Target, PreQ(1) synthase from an Alphaproteobacteria bacterium (possibly one domain of it): MDFLQRRGYLAVSPNPDPAKEYVATIEGKMDTGKIDVALRYVPDRDILDPGSFAAYLDVLGGMAWDSLEKAAVTIIDDINNEVVPRWARVVLSTKEGGTGYRHSVLLEDRQPKWANPALINRLKLH
Starting binder, an antibody Fv with heavy chain (HC) and light chain (LC): VH: EVQLEESGPELVKPGASVKISCKASGYTFRNYFMNWLRQKPGQGLEWIGWVFKDYYKNNEKFKDKATLTADTSSSIVYMHLSSLTSDDNAVYFCTRLNFPEPGFYWGEGTLLTVSS VL: DILMTQTPLSLPVSLGDQASISCRSSQSVLLGSTITFLEWYLQKPGQSPTLLIYKASNRASGVPDRFSGSGSGTDFTLKISRVEAEDLGVYYCFQTLSTPYTFGAGTKLEVK

Backbone model:
Amino acid sequence: MDFLQRRGYLAVSPNPDPAKEYVATIEGKMDTGKIDVALRYVPDRDILDPGSFAAYLDVLGGMAWDSLEKAAVTIIDDINNEVVPRWARVVLSTKEGGTGYRHSVLLEDRQPKWANPALINRLKLH
Amino acid sequence: EVQLEESGPELVKPGASVKISCKASGYTFRNYFMNWLRQKPGQGLEWIGWVFKDYYKNNEKFKDKATLTADTSSSIVYMHLSSLTSDDNAVYFCTRLNFPEPGFYWGEGTLLTVSS
Amino acid sequence: DILMTQTPLSLPVSLGDQASISCRSSQSVLLGSTITFLEWYLQKPGQSPTLLIYKASNRASGVPDRFSGSGSGTDFTLKISRVEAEDLGVYYCFQTLSTPYTFGAGTKLEVK
């Protein structure tokens, strides 16, 4: 599968009010439910369709990944390219399936000149 | 509703070029791949290539025959076919790849006739 | 390139018969274990193709339940339980897992 075909699963529409700063959250699963995914972002010009993000995670989970970290990096890069948010956070977590550990990766990125620590500090970690 | 409106039939001489168009409506154009397909008389379907945003991809079979472009502000895709011969006689369809599902939406087709 | 091989190329039937069309891909069109990128289309004479089945087994909106798709990996089947006159035409299987996207050669369903 072409990487542009993967990105094409991320459907966007205009942000209803770009002057307001708010956090949108989409939670889903990938790899047949083995990985929990939480996306939080502050929209700029566009908002992401949640159903399309779910379909995107299904496609992504069908691909081979060297690590949870690589999958997380791929997700945040695709979000930055297709949604172009002011700020985004992606958290991937595996379940403890008798392995004796859980594995989580948190990635966060923002536009260089954007900041709103009061808004971001109110969020739950995940 | 999704509508794909192709340009009308073309009758051209061997060696000429033609540019056919497909105007899309009823959806957010930049979210979807726009494809071109060919069907020669009495034959099956062949994929020529797609346009997505500012990206283009051709089937290697058509790399020297077809050039795909788009005007995203007008929601129009184009296919330029060069050095036409009778082997290029076909109906050319524009289609939209539907993500996440289902499959393609299809234009009515553009009949190209290359005559001596 | 993924080659799609359909059999038969011509399928004469009587109306009311069951019909079965096979499609075989040269490589798996299953992405990992999750999504099968296999579609079935019907093209009636003088018309654009219309979608019947997507993801190997899901009927598109408005497609009668006499149409069913099955198979996995590389081997796929389209069945029509009772052929009606409006079902006549050419059936194509199609893969969109990797470029170039490819069709089978088609199966013409026609009256005996």
């Amino acid at each position: 599968m072409d990487f542009l075909q993967r990105r094409g699963y991320l459907a966007v529409s205009p942000n209803p009010d770009p002057a307001k700063e708010y956090v949108a959250t989409i939670e889903g699963k990938m790899d047949t439910g083995k990985i929990d995914v939480a996306l939080r972002y502050v929209p700029d010009r566009d908002i992401l369709d949640p159903g399309s993000f779910a379909a995107y995670l299904d496609v992504l989970g069908g691909m081979a990944w060297d690590s949870l970290e690589k999958a997380a990096v791929t997700i945040i890069d695709d979000i930055n390219n297709e949604v172009v948010p002011r700020w985004a956070r992606v958290v991937l977590s595996t379940k403890e399936g008798g392995t004796g550990y859980r594995h989580s990766v948190l990635l966060e990125d923002r536009q260089p000149k954007w900041a709103n620590p009061a808004l971001i500090n109110r969020l739950k970690l995940h | 509703e999704v509508q794909l409106e192709e340009s009308g039939p073309e009758l051209v001489k061997p060696g000429a070029s033609v540019k056919i168009s497909c105007k899309a409506s009823g959806y957010t154009f930049r979210n979807y791949f726009m494809n071109w397909l060919r069907q020669k008389p009495g034959q099956g379907l062949e994929w020529i290539g797609w346009v997505f945003k500012d990206y283009y991809k051709n089937n290697e079979k058509f790399k020297d025959k077809a050039t795909l472009t788009a005007d995203t502000s007008s929601s129009i895709v184009y296919m330029h076919l060069s050095s036409l011969t009778s082997d290029d006689n076909a109906v050319y369809f524009c289609t939209r790849l539907n993500f996440p599902e289902p499959g393609f939406y299809w234009g009515e087709g553009t009949l190209l006739t290359v005559s001596s | 390139d993924i080659l799609m091989t359909q059999t038969p190329l011509s399928l004469p039937v009587s109306l009311g018969d069951q019909a079965s069309i096979s499609c075989r891909s040269s490589q798996s069109v299953l992405l990992g274990s999750t999504i099968t990128f296999l579609e079935w289309y019907l093209q009636k004479p003088g018309q654009s193709p219309t979608l019947l089945i997507y993801k190997a087994s899901n009927r598109a909106s408005g497609v009668p339940d006499r149409f069913s798709g099955s198979g996995s990996g590389t081997d796929f089947t389209l069945k029509i339980s009772r052929v009606e006159a409006e079902d006549l035409g050419v059936y194509y299987c199609f893969q969109t897992l990797s470029t170039p996207y490819t069709f089978g050669a088609g199966t013409k369903l026609e009256v005996k």

PreQ(1) synthase is an enzyme of the pathway that makes queuosine, a modified nucleoside found in tRNA. Binder residues below carry an HC or LC label, residues without one belong to the target, and numbers simply count along each chain as shown, so they are not Kabat numbers. Both the structures and the outcomes here are computed from models of the complex; nothing is measured, and whether any of these designs really binds is unknown.

The site is mostly helical. One helix offers Leu4, Gln5, Arg7, Gly8 and Tyr9; another offers Ser52, Ala55, Asp58, Val59 and Gly62; Glu82 sits on a third. Met1, Asp2, Ala11 and Met63 lie in loops, Val12 and Asp46 in strands. So it mixes greasy patches with scattered charges. In the starting model, HC Phe33, Trp50 and Tyr55 gather on Leu4, while HC Arg30, Lys53 and Lys57 form salt bridges with Asp46, Glu82 and Asp2. On the other side, LC Leu31 and Ile35 cover Val59 and its neighbors, LC Phe37 rests on Met1, and LC Tyr101 both hydrogen-bonds to Gln5 and packs against it.

The first variant carries the substitution HC F99L, in CDR-H3. HC Phe99 lies against Gln5 and Tyr9 in the starting model. The variant comes out ahead in the prediction and becomes the running best. HC Leu99 keeps its contact with Tyr9 and now reaches Gly8 as well. A smaller, more flexible side chain may simply fit this stretch of helix more closely than the rigid ring.

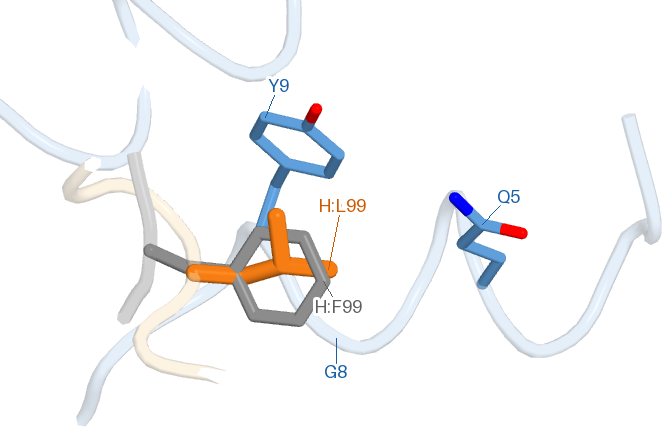
HC F99L with Gln5, Gly8 and Tyr9 of the target; the old side chain is gray, the new one orange and the target residues blue. Each close-up shows one of several predicted models, with close polar atoms joined by dashes; a bond that most other predictions lack is treated as absent in the text.

Next is HC K53G, in CDR-H2. HC Lys53 makes a salt bridge with Glu82, although it also sits near Arg7, which carries the same charge. This variant falls far behind in the prediction, so the running best stays put. The model gives no placement for HC Gly53 reliable enough to read contacts from. Glycine has no side chain and cannot answer the charge on Glu82, which probably matters more than being rid of the repulsion from Arg7.

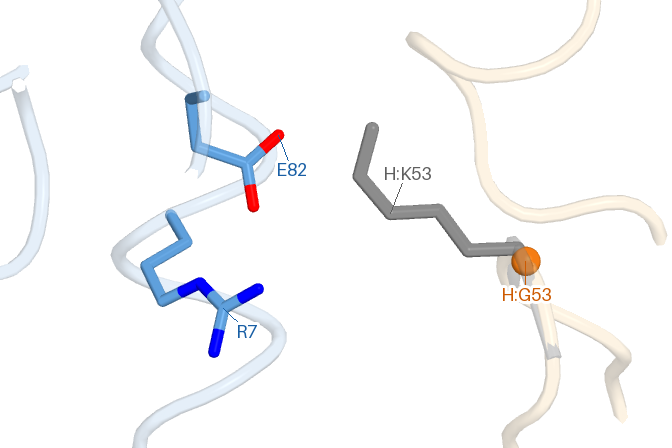
HC K53G with Arg7 and Glu82 of the target.

HC F33Y, in CDR-H1, adds a single hydroxyl to a ring that packs on Leu4 and Gln5. Despite the small change, the variant comes out far behind in the prediction and is not carried forward. HC Tyr33 is modeled with a side-chain hydrogen bond to the backbone of Leu4 and Gln5, which looks like a gain on paper. Elsewhere, HC Asn31 picks up Ala11 and HC Pro100 picks up Ala55, while HC Phe52 lets go of Leu4, LC Leu31 of Met63 and LC Tyr101 of its packing on Gln5. One reading is that a polar group is poorly suited to this mostly greasy spot, and that the new hydrogen bond doesn't make up for it.

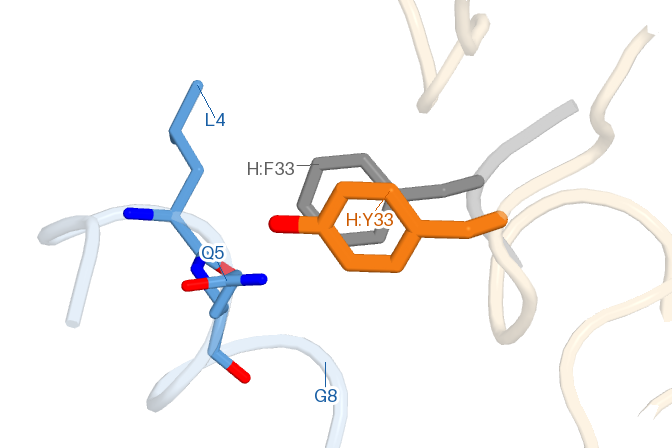
HC F33Y with Leu4, Gln5 and Gly8 of the target.

On the light chain, LC G32L changes a CDR-L1 glycine whose backbone hydrogen-bonds to the backbone of Gly62. Far behind in the prediction again, and the running best is unchanged. No trustworthy position emerges for LC Leu32, so its contacts can't be described. The likely trouble is size: where two backbones come this close, a leucine side chain has little room.

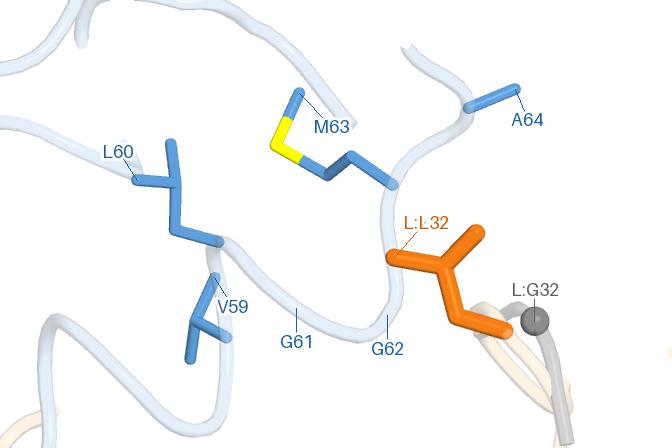
LC G32L, the variant laid onto the earlier design's pose, with Val59 to Ala64 of the target.

HC F52Y, in CDR-H2, is another phenylalanine-to-tyrosine swap, so compare it with HC F33Y. HC Phe52 packs on Leu4 in the running best. Here the variant comes out ahead in the prediction and takes over as the running best. HC Tyr52 now packs on Gly8 and Glu82 and hydrogen-bonds to Glu82. The same added hydroxyl plausibly pays off here because it has a charged partner within reach.

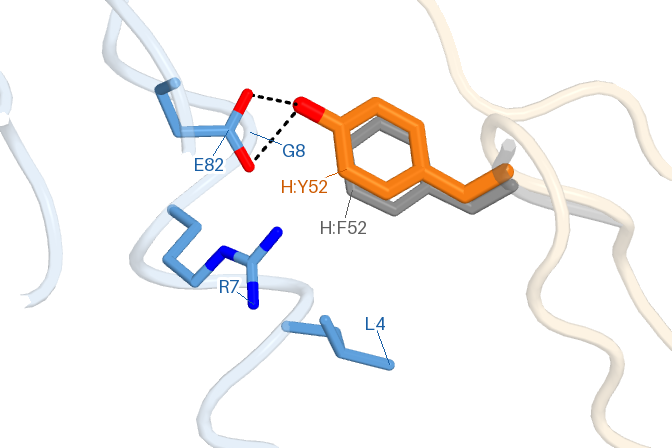
HC F52Y with Leu4, Arg7, Gly8 and Glu82 of the target.

LC Y101L, in CDR-L3, replaces the tyrosine that packs on Gln5 and hydrogen-bonds to it. The prediction puts this variant far behind, and it is dropped. The whole pose shifts: LC Leu101 has no lasting contact with the target, HC Trp50 comes off Leu4, and LC Leu31 comes off Met63. Leucine is smaller and its side chain can't hydrogen-bond, so it likely can't hold on to Gln5 as tyrosine does.

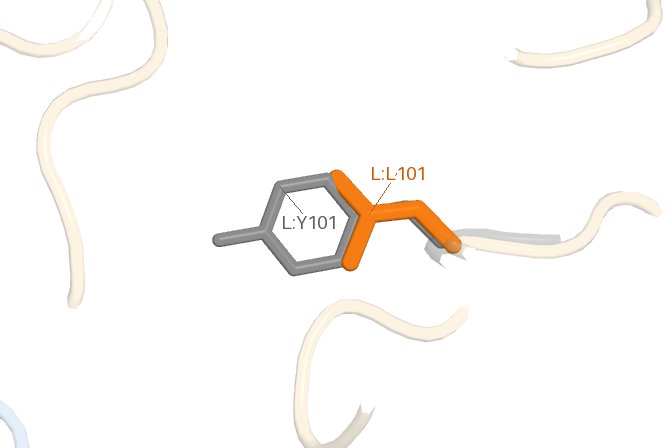
LC Y101L, with the old binder laid onto the new pose; no target residue is close enough to be drawn.

HC Y55F, in CDR-H2, does the reverse of the earlier tyrosine swaps and takes a hydroxyl away. HC Tyr55 packs on Leu4. The variant comes out far behind in the prediction, leaving the running best as it was. Yet HC Phe55 still packs on Leu4, and the only other change is that HC Pro100 trades Ser52 for Ala55. These contacts don't explain so large a drop, and I'd rather leave it open than invent a role for the hydroxyl.

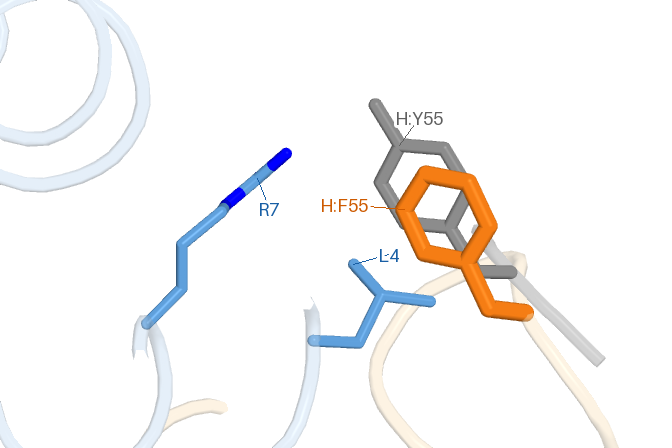
HC Y55F with Leu4 and Arg7 of the target.

Two substitutions come together in the next variant: HC P100V in CDR-H3 and LC L31N in CDR-L1. HC Pro100 packs on Tyr9 and Ser52, and LC Leu31 covers Met1, Val59, Gly62 and Met63. The pair lands far behind in the prediction and is discarded. Neither new residue has a position worth interpreting. Putting a polar asparagine on a greasy patch is a plausible cause, but the two changes can't be separated here.

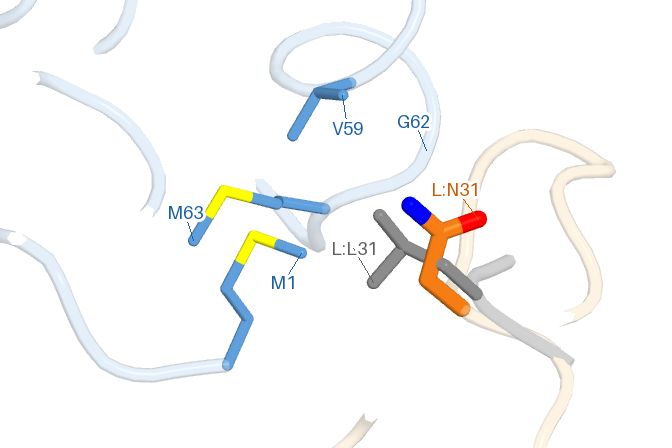
LC L31N, the variant laid onto the earlier design's pose, with Met1, Val59, Gly62 and Met63 of the target.

LC L31M tests the same light-chain position by itself, this time with a side chain that stays greasy but is longer and unbranched. The variant is nonetheless far behind in the prediction, and the running best holds. LC Met31 keeps Met1, Val59 and Gly62 but loses Met63; on the heavy chain, Asn31 gains Ala11 and Pro100 loses Ser52. Perhaps the pocket suits leucine's compact, branched shape, though the lost contacts look modest beside the size of the drop.

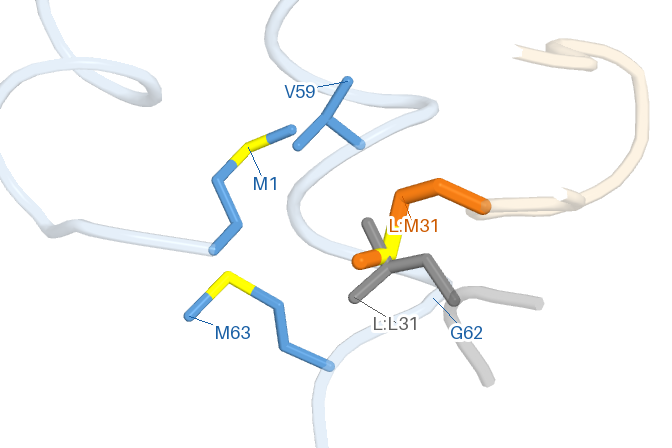
LC L31M with Met1, Val59, Gly62 and Met63 of the target.

Another pair follows, HC Y52S with LC T34N. HC Tyr52 is the residue that packs on Gly8 and Glu82 and hydrogen-bonds to Glu82; LC Thr34, in CDR-L1, makes only marginal contact with Thr32, Asp58 and Gly62. This variant too comes out far behind in the prediction, and the running best remains. The model is unsure where either new residue goes. Serine is much smaller than tyrosine and may not span the distance to Glu82, but LC T34N could share the blame.

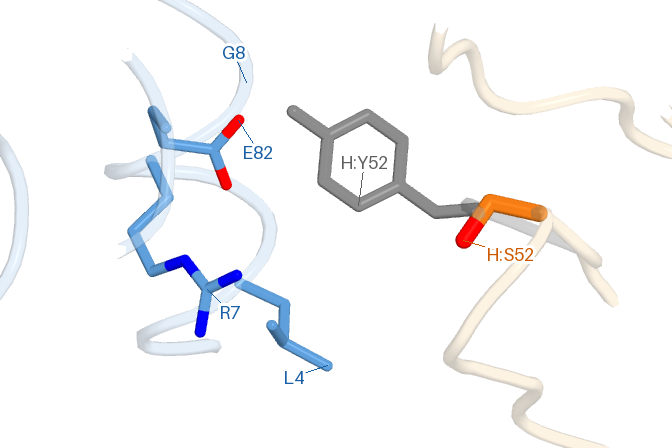
HC Y52S, the variant laid onto the earlier design's pose, with Leu4, Arg7, Gly8 and Glu82 of the target.

LC I35L and LC S98D are also made together. LC Ile35 packs on Asp58 and Val59, while LC Ser98, in CDR-L3, has no stable contact with the target. The pair comes out ahead in the prediction and becomes the running best. LC Leu35 keeps both of its predecessor's contacts, and the side chain of LC Asp98 gains a hydrogen bond to the backbone of Met1. That new bond is the visible difference, so it may be what helps, but no variant tests either substitution alone.

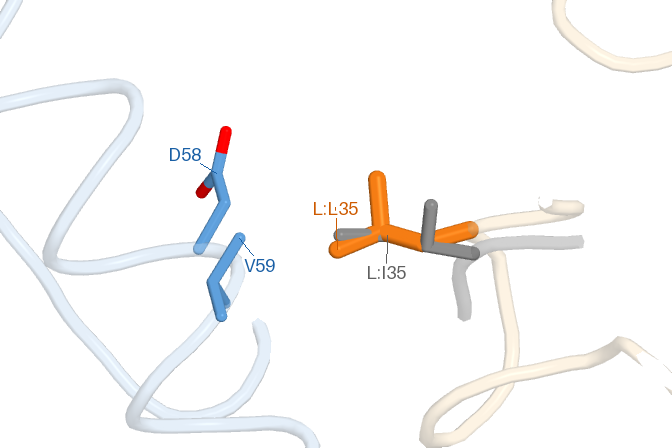
LC I35L with Asp58 and Val59 of the target.

HC R30K and HC K57R both exchange one positive charge for another. HC Arg30 is only marginally in touch with Asp46 in the running best, and HC Lys57 holds a salt bridge with Asp2. The variant comes out level in the prediction, so the running best is kept. HC Lys30 forms a salt bridge with Asp46 and HC Arg57 keeps the one with Asp2. Around them, HC Tyr52 swaps Leu4 for Gly8, HC Leu99 loses Gln5, and HC Lys53 is no longer close to Arg7. With charge conserved at both positions, little change is a reasonable result.

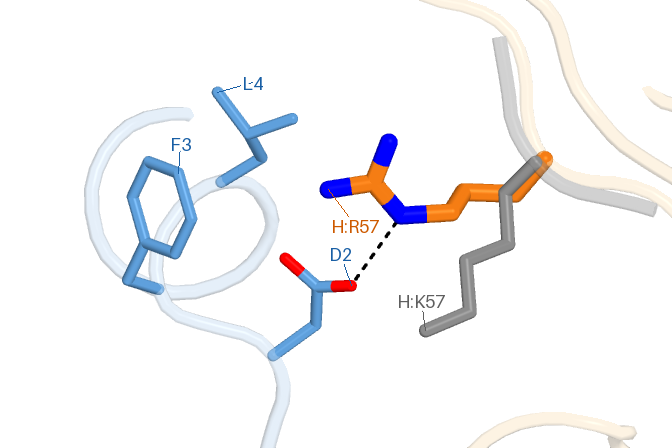
HC K57R with Asp2, Phe3 and Leu4 of the target.

HC R30K on its own separates that pair. The starting point is the same, an arginine with a loose hold near Asp46. Once more the variant is level in the prediction and isn't carried forward. HC Lys30 again makes the salt bridge with Asp46, and HC Tyr52 adds packing on Gly8. Evidently a salt bridge appearing in the model need not move the prediction; this one may lie too far out at the edge to count for much.

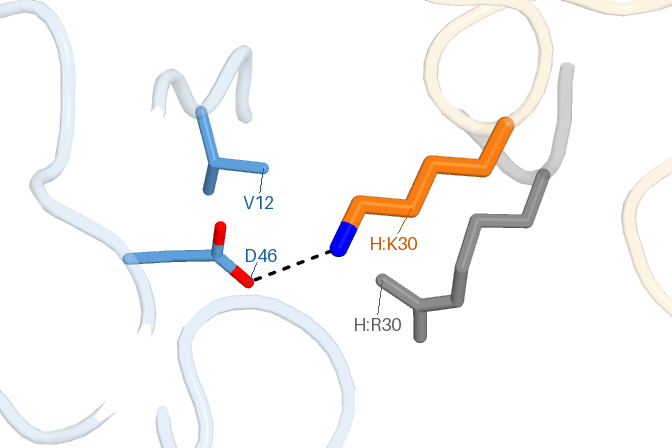
HC R30K with Val12 and Asp46 of the target.

The last variant joins LC L35G and LC L97I. LC Leu35 packs on Asp58 and Val59, and LC Leu97, in CDR-L3, only grazes Met1 and Gln5. It comes out far behind in the prediction. Neither LC Gly35 nor LC Ile97 is placed with any confidence. Glycine leaves nothing to cover Val59, which is the likelier cause, though LC L97I was never tried separately.

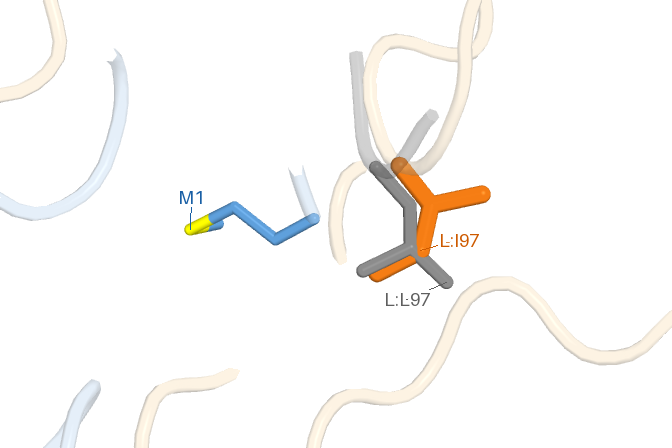
LC L97I, the variant laid onto the earlier design's pose, with Met1 of the target.

That leaves the design with HC F99L, HC F52Y, LC I35L and LC S98D as the overall best, far ahead of the starting binder in the prediction: VH: EVQLEESGPELVKPGASVKISCKASGYTFRNYFMNWLRQKPGQGLEWIGWVYKDYYKNNEKFKDKATLTADTSSSIVYMHLSSLTSDDNAVYFCTRLNLPEPGFYWGEGTLLTVSS VL: DILMTQTPLSLPVSLGDQASISCRSSQSVLLGSTLTFLEWYLQKPGQSPTLLIYKASNRASGVPDRFSGSGSGTDFTLKISRVEAEDLGVYYCFQTLDTPYTFGAGTKLEVK

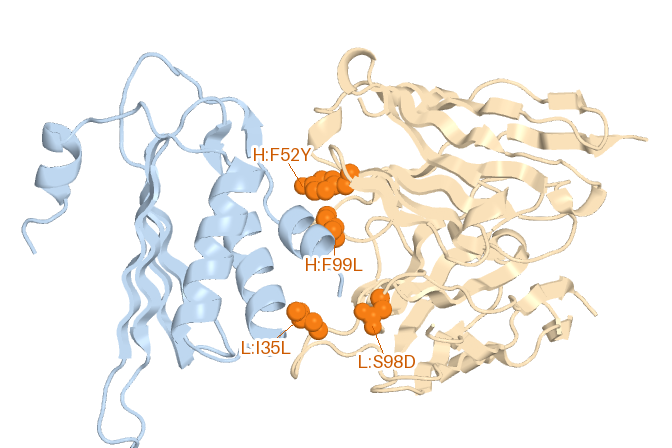
The whole final complex, with the target in pale blue, the binder in pale orange and the side chains that differ from the start as orange spheres.

So what does this target want from a binder? The predictions favor a greasy, well-fitted core around Leu4, with phenylalanine at HC 33 and tyrosine at HC 55; even a change of one hydroxyl at either position costs a lot. HC Trp50 packs there too but was never varied. Leucine is favored over phenylalanine at HC 99, against the helix at Gly8 and Tyr9.

Around Glu82, the predictions favor side chains that can answer its charge: lysine rather than glycine at HC 53, and tyrosine rather than phenylalanine at HC 52. Serine at HC 52 also fares badly, but only alongside another change. At the edge, lysine and arginine look interchangeable at HC 30 facing Asp46, and probably at HC 57 facing Asp2.

On the light chain, keep leucine at 31, glycine at 32 and tyrosine at 101. A greasy side chain at LC 35 and aspartate at LC 98 look favorable, with the caveat that both were tested only in pairs; the same doubt covers keeping proline at HC 100. The things to avoid are bulk at LC 32, losing the side chain that meets Glu82, and trusting a new hydrogen bond or salt bridge by itself. HC F33Y gains hydrogen bonds and falls far behind, while HC R30K gains a salt bridge and goes nowhere.